Researcher: The target is a copper-binding protein from Nitrospira sp. WS110, possibly just one domain of it, and the starting design is an 82-residue minibinder.

Target sequence: MFRTLMITVLSLVVIGEAGAPWELATASPPRLHLIEIQAFRFMPQQTIVAPGDRIRWVNRDIVPHTVTAEGGVWLPRILSEGESWEFAVEAGGFYAYFCEFHPHMKGWLEAH

Starting design: DPALRRELRKINWRLRMLRRFMASELRRIAANRRAIAAGAGGEEGRRLRDGIETLKESFGILRDSYRFWQRERRAVLAEMAA

In silico complex, binder last:
């Protein structure tokens, strides 16, 4: 005859974290976007980017091409066979470009 | 007129680059033809023939562009002289 009172109190401690969903989507890491130049085309022709991203053009054609910005955002870049060039996107906006040697070759970046 | 001088510099740059690459493409066509005549066949021969067709396509575009910018250069010089 002896009292054994075992009160097992399972305390549910609900710890509320103040993590707001918008804090999880505040920034994306910078990306590198590849644009291949082949068969007298920029591929893809349109590239959607963000400020801080980089673009890399690679010439897969055996003939030279240029990457020339409309409005002169960058100086014309001549790419011989297999050459590449990178550009850092600093501002939002629309960036049209073309090949000065083959003017039907057009492309653009759309930076959000 | 600073705007005309800037336009002339751009045209002169285009003409220099077009001449350089047209000359290079003709030399490369000739080199591919010599390699085929020397017996290059199979995949290598096909690659050389495809290269000639690509170079000819590019050359035609460069030549048309060169003639256009020659005319534009003459017009700009005439305007500068007026």
């Amino acid at each position: 005859m002896f009292r054994t009172l075992m009160i097992t109190v399972l305390s549910l401690v609900v710890i509320g974290e103040a993590g707001a969903p918008w804090e999880l989507a505040t920034a994306s890491p910078p990306r590198l976007h590849l644009i291949e130049i082949q068969a007298f085309r920029f591929m893809p022709q349109q590239t959607i980017v963000a400020p801080g991203d980089r673009i890399r053009w690679v010439n897969r054609d055996i003939v030279p091409h240029t990457v020339t910005a409309e409005g002169g955002v960058w100086l014309p870049r001549i790419l011989s066979e297999g050459e590449s060039w990178e550009f850092a996107v600093e501002a939002g906006g629309f960036y049209a470009y073309f090949c000065e040697f083959h003017p039907h070759m057009k492309g653009w970046l759309e930076a959000h | 007129d600073p705007a005309l001088r800037r336009e002339l510099r751009k045209i002169n740059w285009r003409l220099r680059m077009l001449r350089r690459f047209m000359a290079s493409e003709l030399r490369r066509i000739a080199a591919n033809r010599r390699a085929i005549a020397a017996g290059a066949g199979g995949e290598e021969g096909r690659r050389l023939r495809d290269g000639i067709e690509t170079l000819k396509e590019s050359f035609g575009i460069l030549r048309d562009s060169y003639r256009f910018w020659q005319r534009e250069r003459r017009a700009v010089l005439a305007e500068m002289a007026a």

How does the binder sit?

Modeller: Every structure and binding effect here is a computed estimate, and none has been checked by experiment. Two binder helices lie against a site made mostly of loops. On the first, Trp13, Met17 and Phe21 cover the target's Pro64, Ile78, Glu100 and Phe101. Arg14 forms a salt bridge with that glutamate, and Arg28 hydrogen-bonds to the backbone of target Ile62. The second helix meets the target's Phe40, Ile62, Val63, Phe101 and His102.

Researcher: The first step is R20Q. Binder Arg20, on the first helix, has no lasting contact with the target. What happens?

Modeller: The variant ranks far lower and has no reliable placement on the target, so Arg20 stays. The contacts don't explain this loss.

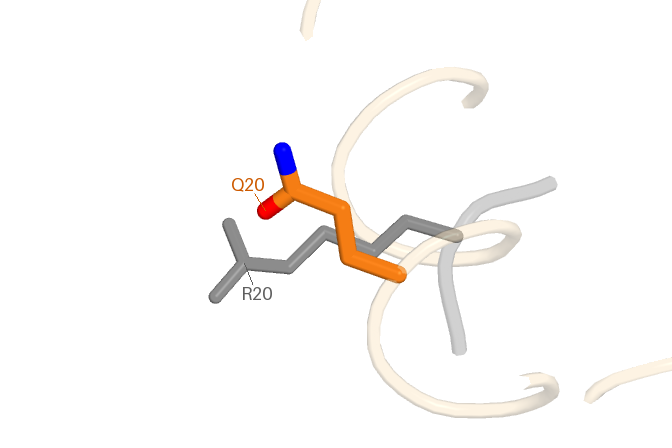
R20Q on the binder, with the old side chain in gray and the new one in orange; target residues are blue in these close-ups, but none is near enough to appear here. Dashes in these pictures mark polar contacts in a single prediction; the text follows the consensus of the predictions, so the two can differ.

Researcher: What about R14M, at the arginine paired with target Glu100?

Modeller: It is expected to hurt, and the binding arrangement becomes uncertain. Methionine is long but uncharged, so it probably gives up a useful attraction to the glutamate. Arg14 is kept.

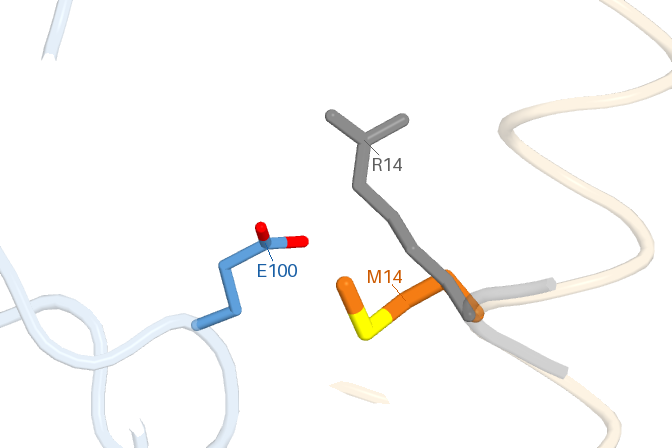
R14M beside target Glu100.

Researcher: Binder Trp13 rests against the target's Ile78 and Glu100. How does W13Y fare?

Modeller: It is much less likely to bind, by the model, and is dropped. No dependable pose emerges. Tyrosine is aromatic too, but its single ring may cover too little of the surface that tryptophan's fused rings span.

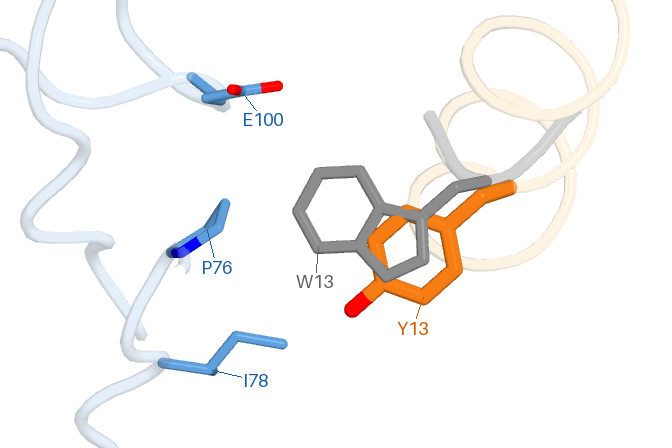
W13Y with target Pro76, Ile78 and Glu100.

Researcher: And L18I, where the binder's leucine only grazes target Phe101?

Modeller: The ranking is about the same, so the starting design remains the best design so far. Isoleucine brushes Phe101 just as lightly. Such a marginal contact seems indifferent to where the side chain branches.

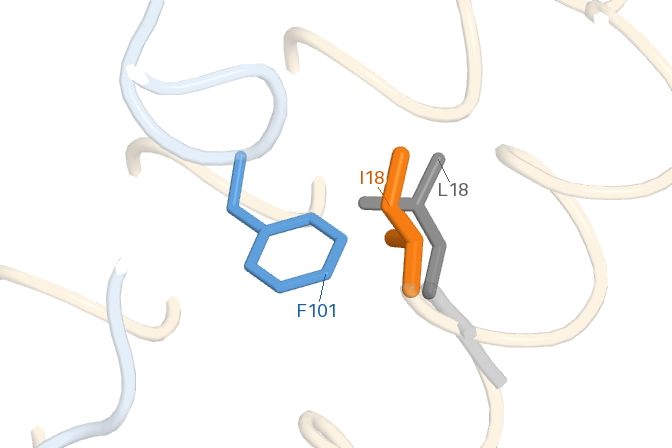
L18I near target Phe101.

Researcher: The next step combines F21P, E25R, S58F and L62V. What do the original residues touch, and what comes of it?

Modeller: Binder Phe21 lies on the target's Pro64 and Phe101, while Glu25 skims Val63 and Pro64. On the second helix, Ser58 meets target Phe40 and Val63 and hydrogen-bonds to His102, and Leu62 leans on Phe101. The set is predicted to destabilize the complex severely, leaving no trustworthy pose, and is discarded. Proline could disrupt the helix, or phenylalanine could crowd the serine's place, but the blame can't be assigned.

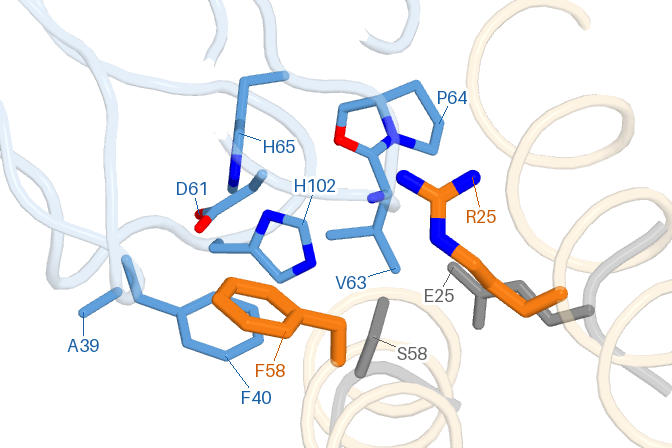
S58F and E25R amid target residues including Phe40, Val63, Pro64 and His102.

Researcher: What does E57D do? That second-helix glutamate lies against target Phe40.

Modeller: It ranks lower, with the binder's position unresolved, so Glu57 stays. Aspartate keeps the charge but is one carbon shorter and less suited to helices. It may reach the ring less well.

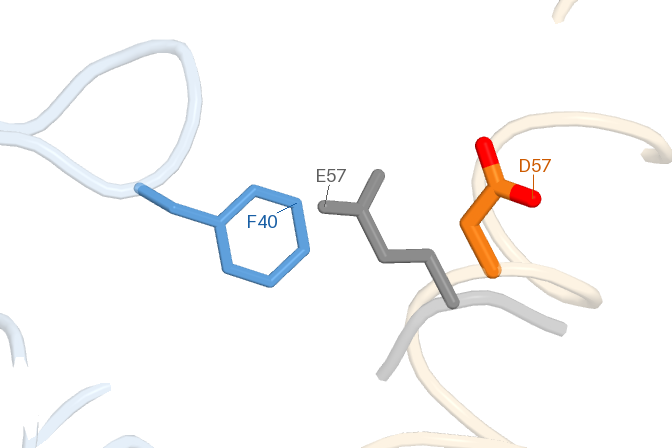
E57D next to target Phe40.

Researcher: Now L62V alone, at the binder leucine touching target Phe101?

Modeller: This is predicted to stabilize the complex and becomes the best design so far. The binder shifts, and Val62 settles on the target's Val63 and Pro64. Binder Arg14 now lies along Glu100 and Phe101 and adds a hydrogen bond to the Glu100 backbone. Arg28 loses its hydrogen bond, and Glu57 and Ser58 leave target Phe40. The smaller side chain may allow a better overall seating. The same replacement was in the earlier combination, which shows how a group can hide one member's effect.

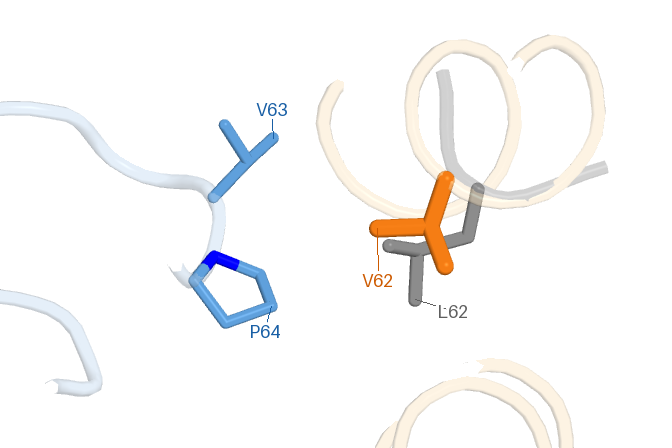
L62V with target Val63 and Pro64.

Researcher: On that design come R14M, S58Y, V62M and F68I together. Besides the Arg14 and Val62 contacts you describe, what is involved?

Modeller: Binder Ser58 now touches target Ile62 and hydrogen-bonds to its backbone, and Phe68 rests on target Pro103. The combination ranks far lower, has no convincing placement and is not kept. R14M was already unfavorable alone, and tyrosine may be too bulky, but these effects can't be separated.

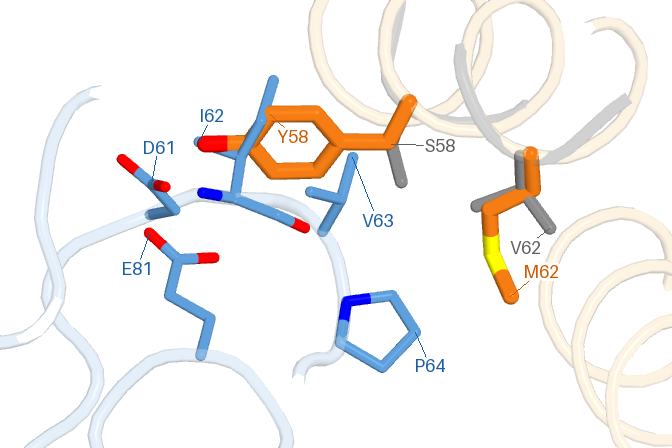
S58Y and V62M near the target's Asp61, Ile62, Val63, Pro64 and Glu81.

Researcher: How about S58N by itself, at that serine bonded to the backbone of target Ile62?

Modeller: It is expected to hurt badly, and the model can't settle on a pose. Asparagine can form hydrogen bonds too, but it may not match serine's short reach in this particular seating. The Val62 design stands.

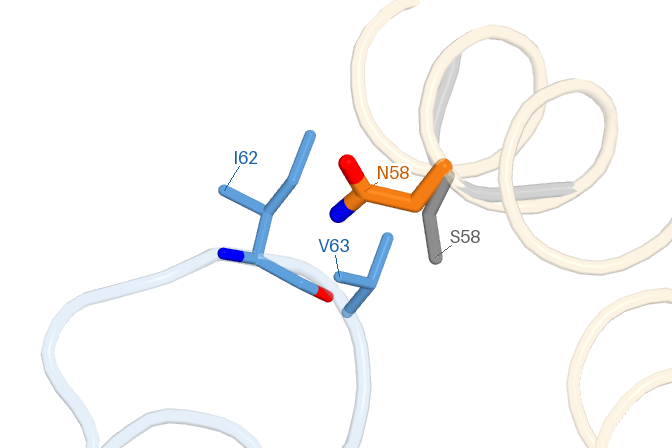
S58N beside target Ile62 and Val63.

Researcher: Binder Phe21 currently touches the target's Pro64, Ile78 and Phe101. What follows from F21L?

Modeller: The variant is much more likely to bind, by the model, and is now the best design so far. Leu21 keeps Pro64 and Phe101 but leaves Ile78, and the binder moves again. Arg28 regains its bond to the target's Ile62 backbone, and Thr54 and Glu57 meet target Phe40, while Arg14 loses the contacts it recently gained. A smaller hydrophobic residue may let both helices engage more evenly.

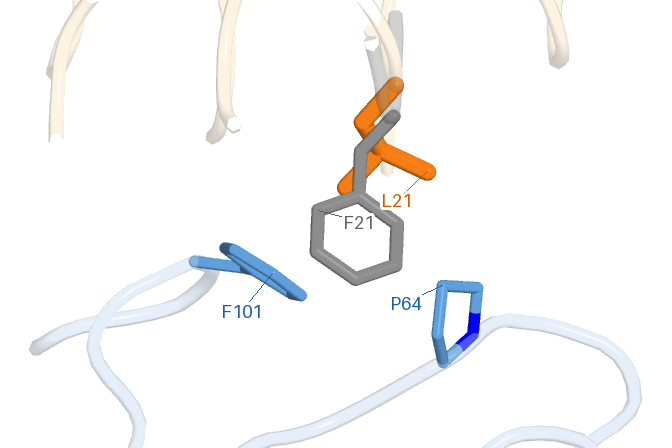
F21L against target Pro64 and Phe101.

Researcher: Next are L21F, R28P, S58D and V62D in one step. We know what Leu21 and Arg28 touch. What about the other two, and the result?

Modeller: In this pose, binder Ser58 meets target Phe40 and Val63 and hydrogen-bonds to His102, while Val62 touches Phe101. The combination ranks higher, and all four replacements carry forward.

The binder repositions, with Phe21 spanning the target's Val63, Pro64, Phe101 and His102. Pro28 makes no lasting contact. Both aspartates lie against target Phe40, and Asp62 hydrogen-bonds to His102, a natural partner for a carboxylate. Binder Lys10 gains a salt bridge to Glu100, Arg14 recovers its bond to that residue's backbone, and Trp13 reaches Phe101. Leu18 and Thr54 lose their packing. No single replacement can take the credit, though the preferred size at binder position 21 seems to depend on its surroundings.

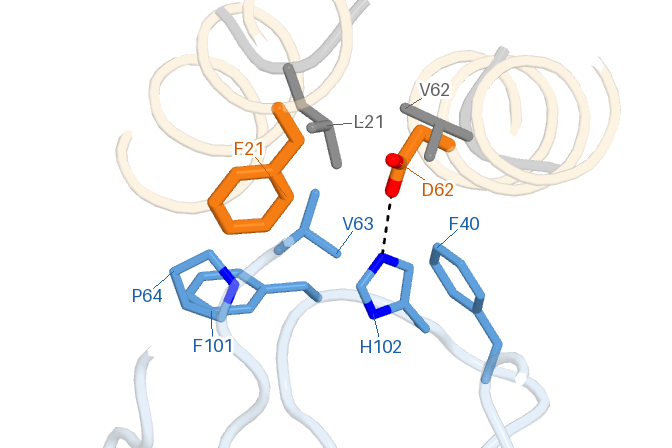
L21F and V62D with target Phe40, Val63, Pro64, Phe101 and His102.

Researcher: What does D58A do to that design, given that binder Asp58 lies on target Phe40?

Modeller: The prediction is essentially unchanged, and Asp58 stays. Alanine still touches Phe40, suggesting that this pose needs only a modest contact there and no negative charge.

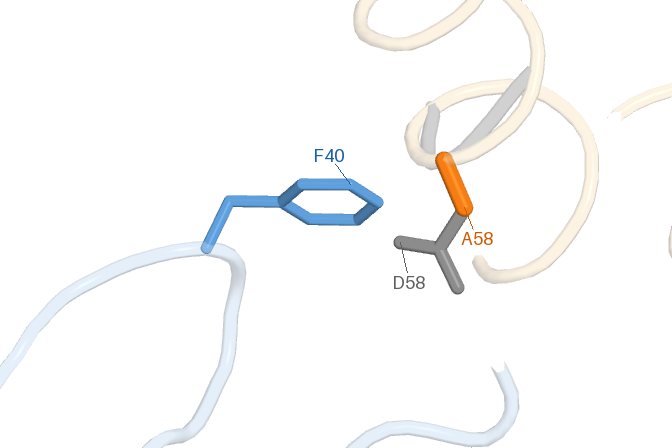
D58A beside target Phe40.

Researcher: And R14D? Binder Arg14 has its salt bridge and backbone hydrogen bond to target Glu100, and lies along that residue and Phe101.

Modeller: It is predicted to destabilize the complex greatly and is rejected. No credible arrangement remains. A short, negative side chain probably both loses the packing and repels the glutamate.

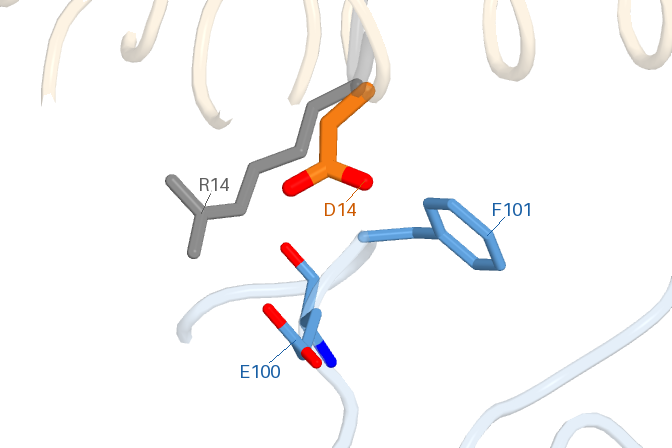
R14D with target Glu100 and Phe101.

Researcher: Binder Ile61 now sits against target Phe40. How does I61V compare?

Modeller: It ranks about level, so the best design so far keeps isoleucine. Valine maintains the Phe40 contact, and the extra carbon appears to add little.

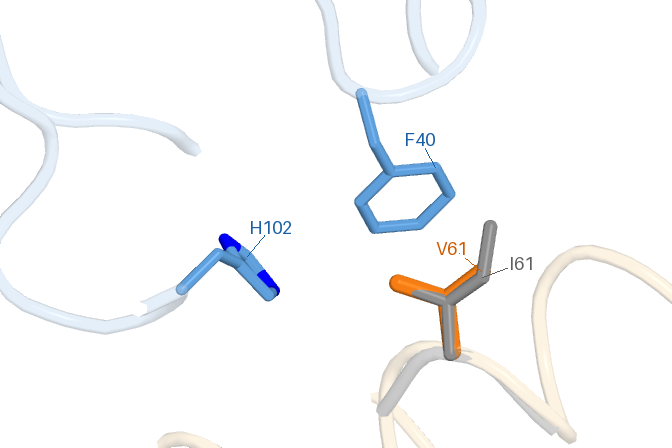
I61V near target Phe40 and His102.

Researcher: Then S65R, where the binder's second-helix serine touches target His102?

Modeller: That is far less likely to bind, by the model, with no well-defined pose, and Ser65 is retained. The serine sits close against the target's loop, where a long, charged side chain may find no room.

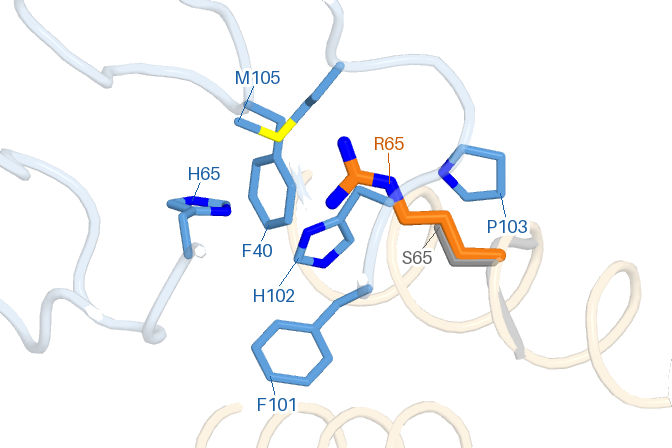
S65R among target residues including Phe40, Phe101, His102 and Pro103.

Researcher: What about R14K, at the arginine that grips target Glu100 and lies along Phe101?

Modeller: It is expected to make little difference, and arginine stays. Lysine touches both target residues but shows neither the salt bridge nor the backbone hydrogen bond. Binder Lys10 and Trp13 also lose their contacts with Glu100. Taken with the methionine and aspartate results, this suggests that a long, positive side chain matters more than those exact bonds.

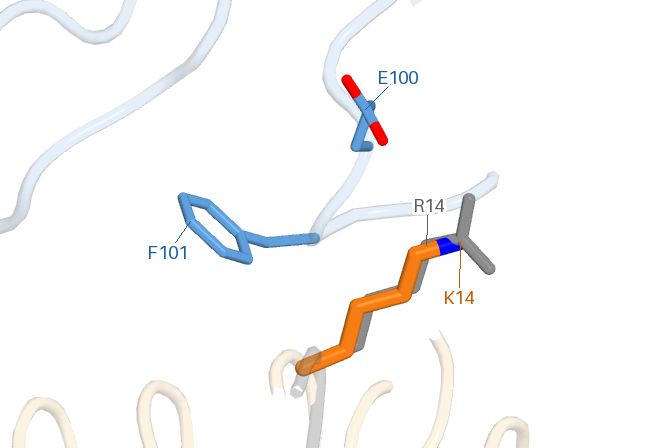
R14K alongside target Glu100 and Phe101.

Researcher: How does F21R turn out? Binder Phe21 covers the target's Val63, Pro64, Phe101 and His102.

Modeller: It ranks far lower, lacks a reliable pose and is set aside. Arginine would put a charge into a largely nonpolar patch, probably a costly exchange where both leucine and phenylalanine can fit.

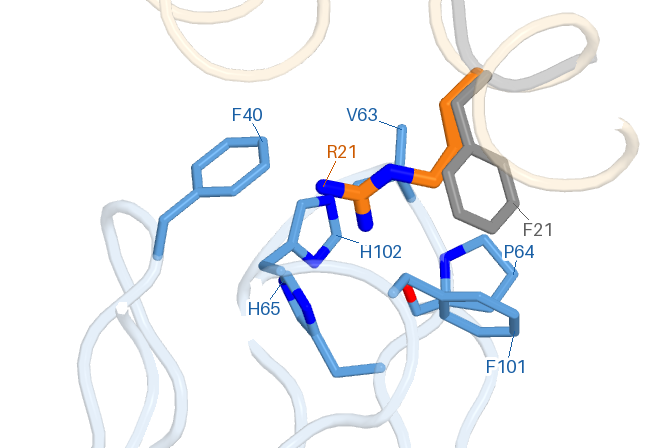
F21R amid target residues including Val63, Pro64, Phe101 and His102.

Researcher: Which design is best overall?

Modeller: The one from the step combining L21F, R28P, S58D and V62D. It ranks far higher than the start, with a confidently predicted interface. Since position 21 returns to phenylalanine, the net replacements are R28P, S58D and L62D.

Final design: DPALRRELRKINWRLRMLRRFMASELRPIAANRRAIAAGAGGEEGRRLRDGIETLKEDFGIDRDSYRFWQRERRAVLAEMAA

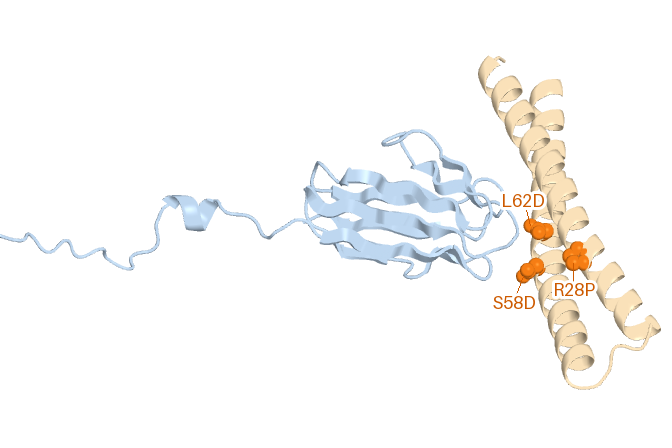
The whole final complex, with the target in pale blue, the binder in pale orange and side chains that differ from the start as orange spheres.

Researcher: So what does this target want from a binder?

Modeller: The predictions favor hydrophobic cover for the target's Pro64 and Phe101, with positive charge near Glu100. On the binder's first helix, that means tryptophan at 13, Met17 against Phe101, and phenylalanine or leucine at 21, depending on the pose. Arginine or lysine suits position 14, with Lys10 nearby.

On the second helix, modest side chains at 58 and 61 suffice against target Phe40. Asp62 and a small residue at 65 meet target His102. Phe68 and Trp69 cover target Pro103, and the tryptophan hydrogen-bonds to the Phe101 backbone, though neither is varied alone.

The predictions argue against methionine or aspartate at binder position 14, tyrosine at 13, and arginine at 21 or 65. In the earlier poses they also disfavor glutamine at 20, aspartate at 57 and asparagine at 58. Because the modelled binder shifts with small changes, each preference is safest in the setting where it appears.